The target, a blue (type 1) copper domain-containing protein from Betaproteobacteria: MKTTLAWALLAWSASAAFAHGDAHKVNKPSFDASKVEQRVFGRAGDPRQVIRTIRLDMTDAFRFTPADITVKRGETVKFVVANRGKVLHEMVLGTTEDLKAHADMMRRFPDMEHADANMAHVKPGAKGEIVWQFTQAGEYQFACLLPGHYEAGMVGKVVVK

The starting design, an 82-residue minibinder: NDRNAEILRMMFRYFLYYLRKARRNRIPFEKGRRELEEMREFFREYARERPGLSRRERREFRRLDRRMERELEEYRRRYGRQ

The predicted pose of the binder on its target:
């Protein structure tokens, strides 16, 4: 195969496709390790290295179930998050301070929609995916940052040991 | 202290994301200009309210702020009125 398909197409495009779950049928997503960014709470994960799938529900009670997750440092985890409610929800991974600053931005710029490897925006009745590698031990969060949802306590915890 | 640098980079990624969206979706120039300028001011206010930024974090702030300025200048030149 003279194509660079395996390496050139794997990066953030795959993450975006996973973030929208079943919204778009199509060409297989690809992951490109040379294009992912190392963050304080990890990095976009290689779908081929997923060793654990964690399923979560989001509800209009503004809650995640489960709300507490433990992973091992170095693990590549696939989150499959289902919106069981009637309003839009999302899952965004980050540090507590990242998510607080991000929520503040969403209140100031509510028309801004953003897709990134650490998040999934999930329409009512749909599912989304995040494939994430937790490269650093610590305590991190996931949250819905739609205006009002974070403040209502729509937050969960990831402990990386 | 990488915590503030991570947040500054996140704000910068949002600025770039909106900039690309404004170009691609042909958002009316005055709306796009105003929102980009407001996002940059939010970014600058965040940095001013953090007196504990390390020397490295302040350098990162200045680097990202200069990039925002260059992107705004290019946006105005390319899509603005004469």
């Amino acid at each position: 195969m003279k194509t660079t398909l395996a390496w050139a197409l794997l990066a953030w495009s795959a993450s975006a496709a996973f973030a929208h779950g079943d919204a778009h049928k199509v060409n297989k997503p690809s992951f490109d390790a040379s294009k992912v960014e190392q963050r304080v709470f990890g990095r976009a994960g290689d779908p081929r290295q997923v060793i654990r799938t964690i399923r979560l529900d989001m509800t209009d009670a503004f809650r995640f179930t489960p709300a507490d997750i433990t992973v091992k440092r170095g693990e590549t985890v696939k989150f499959v998050v289902a919106n069981r409610g009637k309003v839009l929800h999302e899952m965004v991974l980050g540090t507590t301070e990242d998510l607080k600053a991000h929520a503040d931005m969403m209140r100031r710029f509510p028309d801004m929609e953003h897709a990134d490897a650490n998040m999934a925006h999930v329409k009512p009745g749909a599912k989304g995916e995040i494939v994430w590698q937790f490269t650093q031990a610590g305590e991190y969060q996931f949250a819905c940052l739609l205006p009002g949802h974070y403040e209502a306590g729509m937050v969960g915890k990831v402990v990386v040991k | 202290n990488d915590r503030n640098a991570e947040i500054l980079r996140m704000m910068f990624r949002y600025f770039l994301y909106y900039l690309r969206k404004a170009r691609r979706n042909r958002i009316p120039f005055e709306k796009g200009r105003r929102e980009l300028e407001e996002m940059r001011e939010f970014f600058r206010e965040y940095a001013r309210e953090r007196p504990g930024l390390s020397r490295r974090e302040r350098r990162e702030f200045r680097r990202l702020d200069r990039r925002m300025e260059r992107e705004l200048e290019e946006y105005r030149r390319r899509y603005g009125r004469q």

The site centered on a target helix, acidic at Glu97 and Asp98 and more hydrophobic around Ala101 and Met105, and the following loop carrying Phe109, Met112 and His114. Target Arg39 and Val40 lay at one edge. The binder's first helix spanned this surface, while its second covered the area around target Arg108 and Phe109. All structures and binding changes described here were computed, not measured.

## Variant 1: position 31

In the second helix, p.Lys31Arg replaced a lysine that grazed target Asp111. Predicted affinity hardly moved, and the start remained the working design. The binder shifted, but the arginine found no lasting partner.

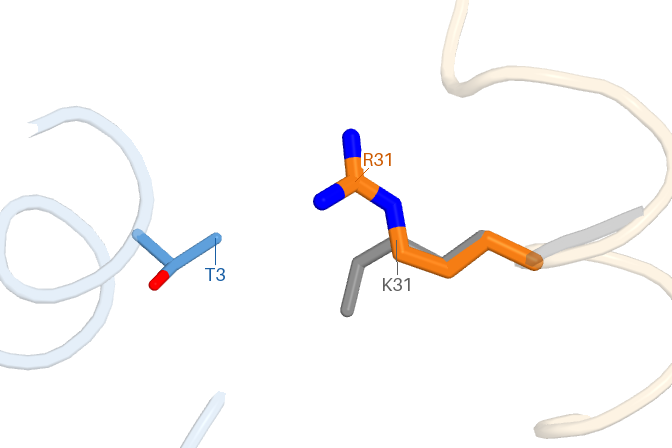
Mutation p.Lys31Arg and target Thr3, with the old binder overlaid on the new pose (old side chain gray, new orange, target blue). Throughout, dashed lines are the polar contacts of just the one model drawn; the text goes by what most predictions agree on, which may be fewer bonds.

## Variant 2: positions 3 and 14

In the first helix, p.Arg3Ala removed a salt bridge to target Glu97, and p.Tyr14Gln replaced a ring lying against target His102, Met105, Met112 and His114. The pair was predicted to be harmless but was not kept. Alanine made no stable contact, while glutamine reached the same four residues, suggesting that neither bridge nor ring was essential.

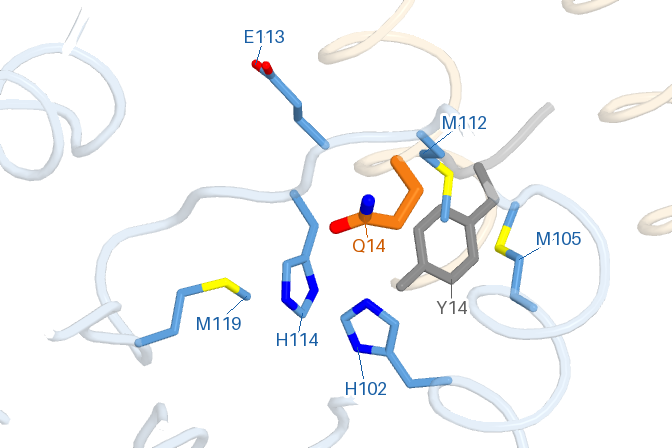
Mutation p.Tyr14Gln among target His102, Met105, Met112 and His114.

## Variant 3: position 7

Mutation p.Ile7Lys put a charge where isoleucine had rested on target Glu97, Asp98 and Ala101. Predicted affinity fell sharply, and the binder could not be placed reliably. Despite the neighboring acids, this spot probably needed a compact nonpolar side chain.

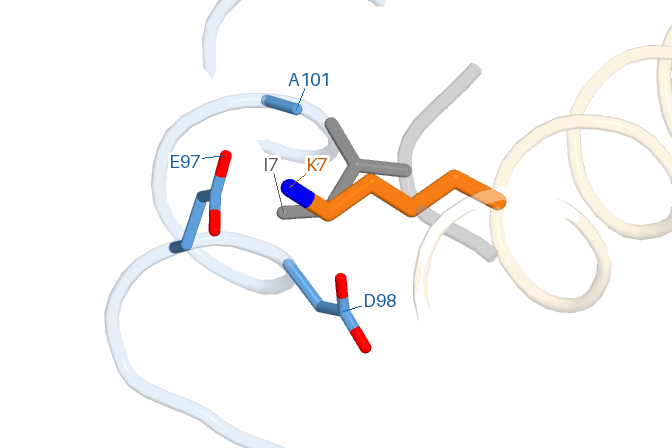
Mutation p.Ile7Lys beside target Glu97, Asp98 and Ala101.

## Variant 4: positions 10, 17 and 42

This variant combined p.Met10Ile, p.Tyr17Glu and p.Phe42Ile. On the target, the methionine had touched Ala101, His102 and Met105, the tyrosine His114, and the phenylalanine Asp104, Met105, Arg108 and Phe109. The set was computed to be strongly unfavorable. No trustworthy complex emerged, perhaps because three packing residues changed at once.

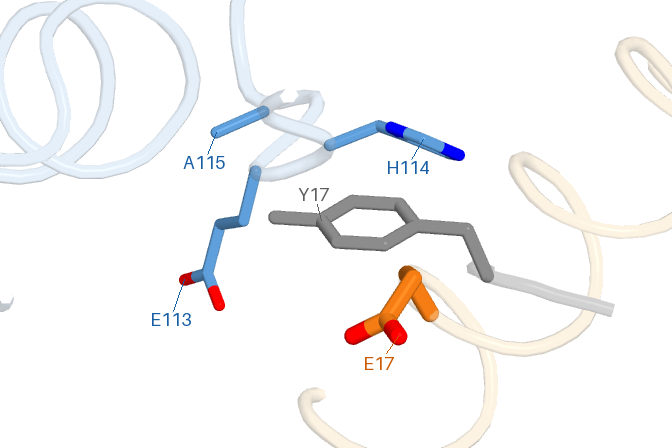
Mutation p.Tyr17Glu near target Glu113, His114 and Ala115.

## Variant 5: positions 14 and 24

Here p.Tyr14Leu replaced the ring beside target Met105 and His114, and p.Arg24Met changed a residue off the interface. Predicted affinity rose, and this became the working design. Leucine kept those two partners but left target His102 and Met112. As the binder shifted, its Arg3 reached target Val40 and Thr95, and its Glu45 lost a salt bridge to target Arg108. The smaller hydrophobic residue may have let the helix settle better.

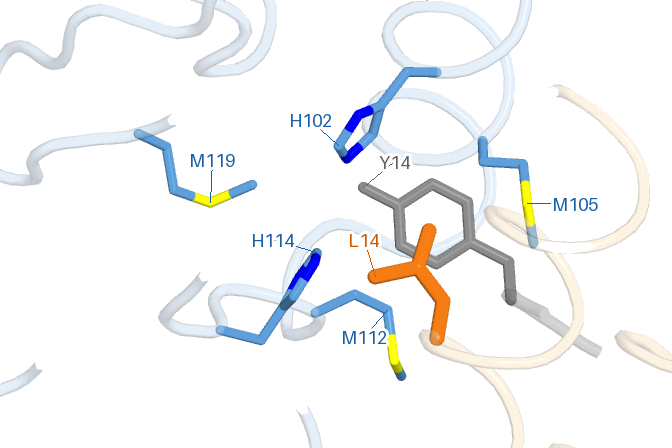
Mutation p.Tyr14Leu with target His102, Met105, Met112 and His114.

## Variant 6: positions 13 and 42

Mutation p.Arg13Lys kept a positive charge near target Arg39, while p.Phe42Asp replaced the ring covering target Asp104, Met105, Arg108 and Phe109. By the model, the variant was far less likely to bind, and its placement was uncertain. Trading nonpolar surface for a carboxylate beside target Asp104 was a plausible cause, though not tested alone.

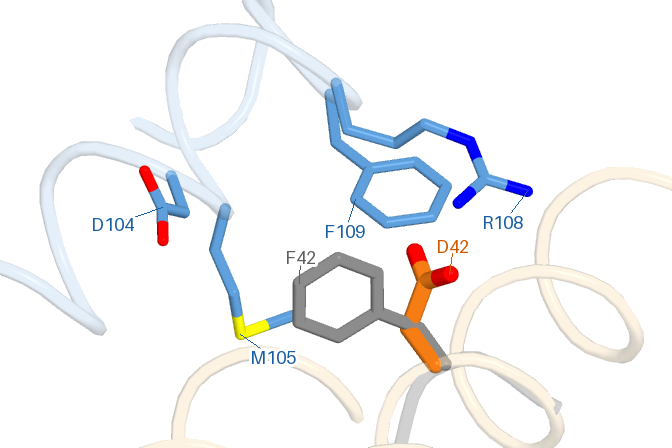
Mutation p.Phe42Asp, overlaid on the earlier pose, with target Asp104, Met105, Arg108 and Phe109.

## Variant 7: positions 3 and 13

Two arginines changed in p.Arg3Trp and p.Arg13Trp. The first had touched target Val40 and Thr95 and paired with Glu97; the second lay near target Arg39. The combination was predicted to be very harmful. There was no dependable structure to interpret, although two bulky indoles may have been hard to accommodate.

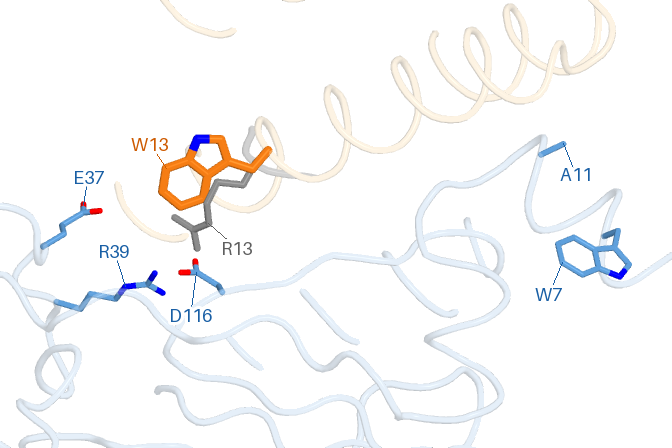
Mutation p.Arg13Trp near target Glu37, Arg39 and Asp116.

## Variant 8: position 17

Mutation p.Tyr17Gly removed a side chain that lay along target Met112, Glu113 and His114 and hydrogen-bonded to the Glu113 backbone. It was computed to be neutral, and the tyrosine stayed. Glycine only brushed target Glu113, but the binder moved and its Leu14 gained target His102 and Met112, possibly compensating.

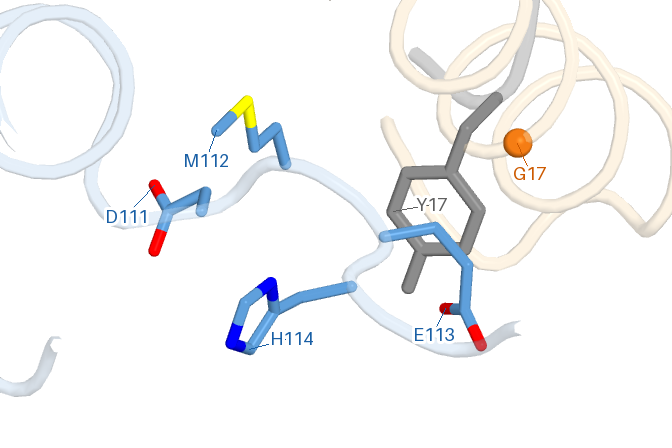
Mutation p.Tyr17Gly beside target Met112, Glu113 and His114.

## Variant 9: positions 10, 16 and 42

Mutations p.Met10Asn, p.Leu16Asn and p.Phe42Tyr came together. The methionine had contacted target Ala101 and His102, the leucine nothing consistently, and the phenylalanine the patch around target Met105. Predicted affinity fell. In a shifted complex, binder Asn10 hydrogen-bonded to target Asp98, binder Asn16 stayed free, and binder Tyr42 hydrogen-bonded to target Asp104 but lost Phe109. The new bonds probably did not repay the lost packing and the cost of desolvating polar groups.

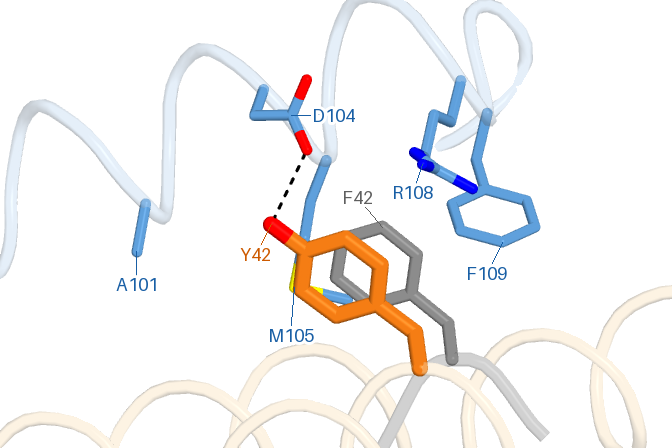
Mutation p.Phe42Tyr with target Asp104, Met105, Arg108 and Phe109.

## Variant 10: position 7

Mutation p.Ile7Val trimmed one carbon from the side chain against target Glu97 and Asp98. It was predicted to be helpful and was carried forward. Valine held both contacts as the binder resettled: its Arg3 hydrogen-bonded to the backbone of target Glu139, and its Glu6 met target Phe41. Less bulk, still nonpolar, seemed to seat this end of the helix better.

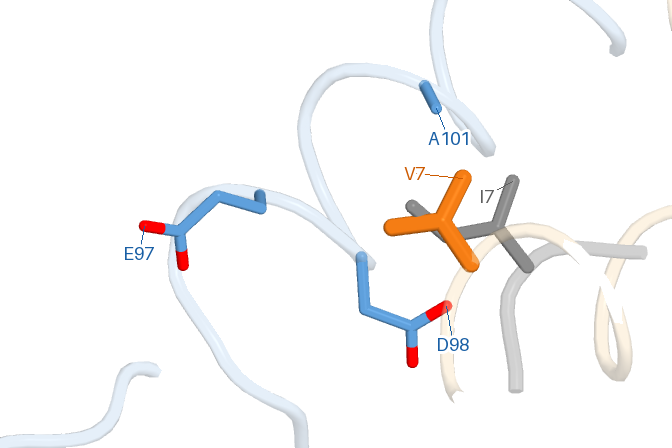
Mutation p.Ile7Val beside target Glu97, Asp98 and Ala101.

## Variant 11: positions 3, 6 and 16

Next came p.Arg3Val, p.Glu6Asp and p.Leu16Lys. Among other contacts, the arginine had a salt bridge to target Glu97, and the glutamate had one to target Arg39 while sitting near the like charge of Asp98. The leucine had no partner. The trio was computed to be favorable and joined the working design.

Valine nestled against target Val40 and Glu97, aspartate hydrogen-bonded to the target Val40 backbone, and lysine stayed free. With the binder repositioned, its Arg13 paired with target Asp116. Less repulsion from target Asp98 may have contributed, but no single mutation could be credited.

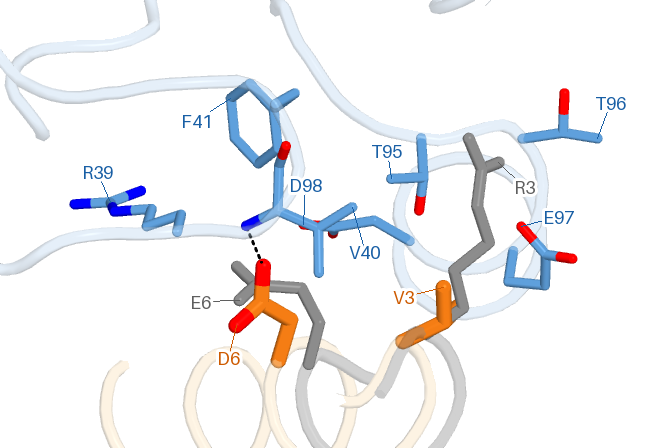
Mutations p.Glu6Asp and p.Arg3Val with target Arg39, Val40, Glu97 and Asp98.

## Variant 12: positions 13, 42 and 46

Here p.Arg13His removed the bridge to target Asp116, p.Phe42Tyr altered the ring on target Asp104 and Met105, and p.Tyr46Val shortened a residue skimming target Ala101. Predicted affinity fell steeply. Histidine hydrogen-bonded to target Glu37 and the new tyrosine to target Asp104, while valine made no stable contact. Again, added hydrogen bonds apparently failed to offset what was given up.

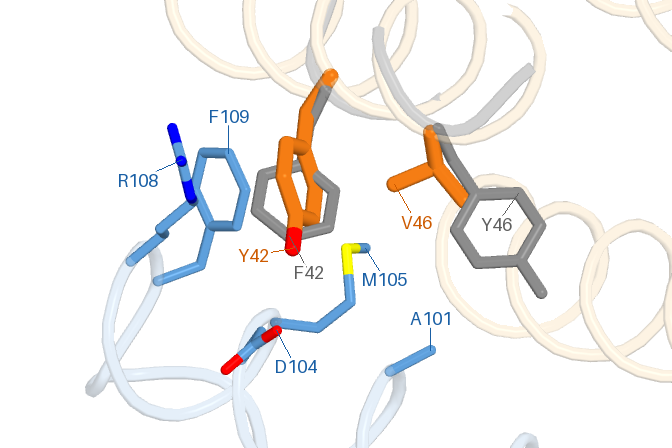
Mutations p.Phe42Tyr and p.Tyr46Val near target Ala101, Asp104, Met105 and Arg108.

## Variant 13: position 19

Mutation p.Leu19Val changed a first-helix residue outside the interface. By the model, the variant was about as likely to bind, and it was not adopted. Valine did not engage the target either.

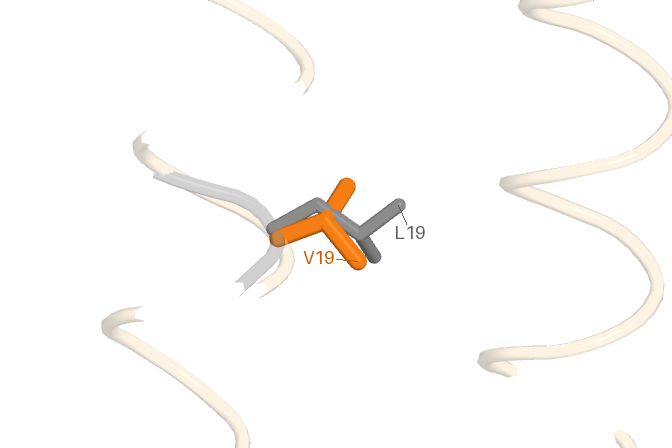
Mutation p.Leu19Val, with the old binder overlaid on the new pose and no target residue nearby.

## Variant 14: positions 19 and 24

This variant paired p.Leu19Val with the reversion p.Met24Arg, both at positions without target partners. Predicted affinity held level, leaving the working design unchanged. Neither new residue made lasting contact, though binder Glu45 regained its bridge to target Arg108. The result suggested that the gain in variant 5 had come mainly from binder Leu14.

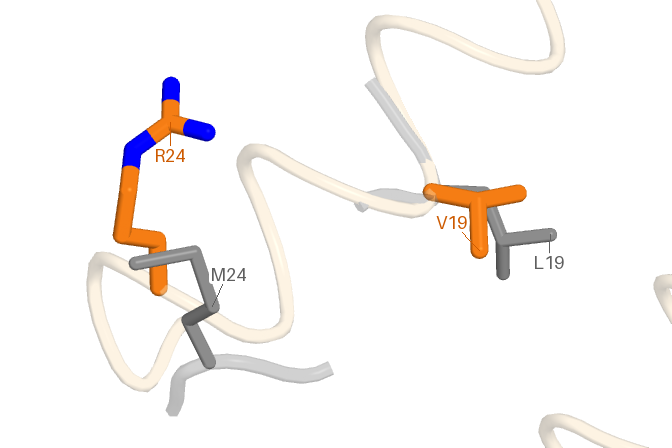
Mutations p.Leu19Val and p.Met24Arg, with no target residue in range.

## Variant 15: position 30

Mutation p.Glu30Arg reversed a second-helix charge that had no target partner. It was predicted to be harmless but was not retained. Arginine also stayed clear, presumably too distant to matter.

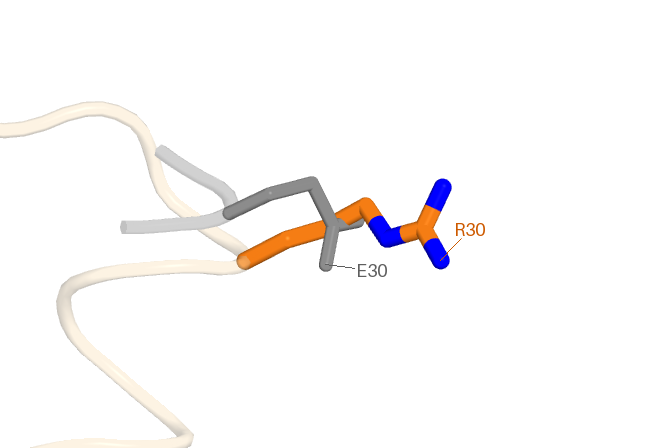
Mutation p.Glu30Arg, with no target residue close enough to show.

## Variant 16: positions 1 and 10

Mutation p.Asn1Tyr enlarged the terminal residue resting on target Val40, and p.Met10Thr shortened the one against target Ala101 and His102. The pair was computed to be unfavorable and was dropped. Tyrosine added target Gln38 and Gln136; threonine kept target His102 and hydrogen-bonded to Asp98 but lost Ala101. As in variant 9, a short polar residue may have been a poor substitute for methionine.

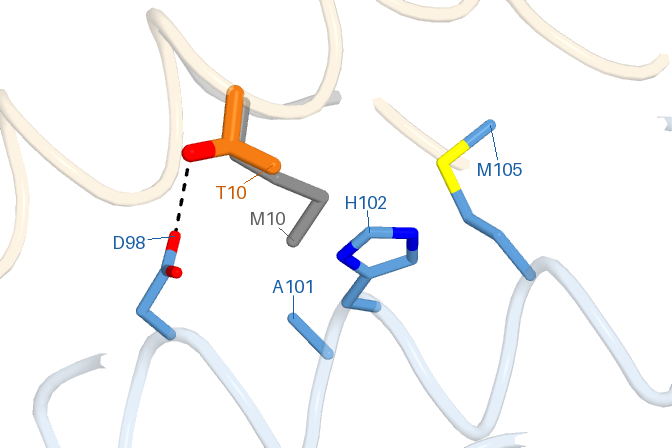
Mutation p.Met10Thr with target Asp98, Ala101, His102 and Met105.

## What the predictions favored

The best design was variant 11: NDVNADVLRMMFRLFKYYLRKARMNRIPFEKGRRELEEMREFFREYARERPGLSRRERREFRRLDRRMERELEEYRRRYGRQ

It carried p.Arg3Val, p.Glu6Asp, p.Ile7Val, p.Tyr14Leu, p.Leu16Lys and p.Arg24Met. Its interface was confidently modelled, and its predicted affinity was far above that of the start.

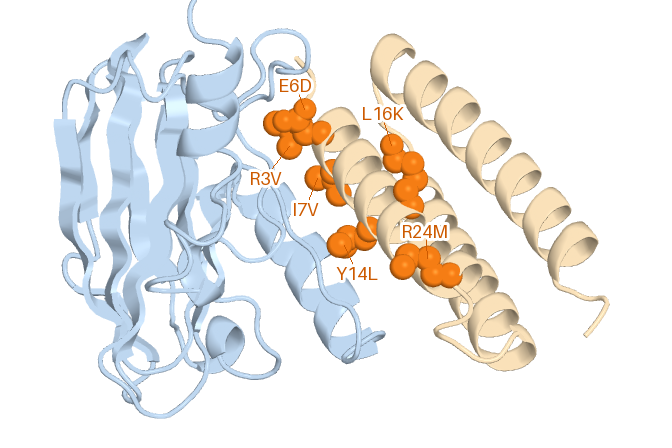
The final complex, with the target pale blue, the binder pale orange and the mutated side chains as orange spheres.

The predictions favored modestly sized nonpolar side chains along the binder's first helix: Val7 against target Glu97 and Asp98, Met10 against target Ala101 and His102, and Leu14 against target Met105, Met112 and His114. Binder Val3 and Asp6, introduced together, suited the edge around target Val40. On the second helix, binder Phe42 covered target Asp104 and Met105. Binder Met11, Glu38 and Met39 also made contacts but were never varied.

The predictions argued against lysine at binder position 7, and against trading hydrophobic packing for hydrogen bonds. They also favored keeping binder Met10, Phe42 and Arg13, which paired with target Asp116: every variant replacing one did worse, though always alongside other mutations. Binder Tyr17 appeared dispensable, and the changes tried at positions 19, 24, 30 and 31 seemed to matter little.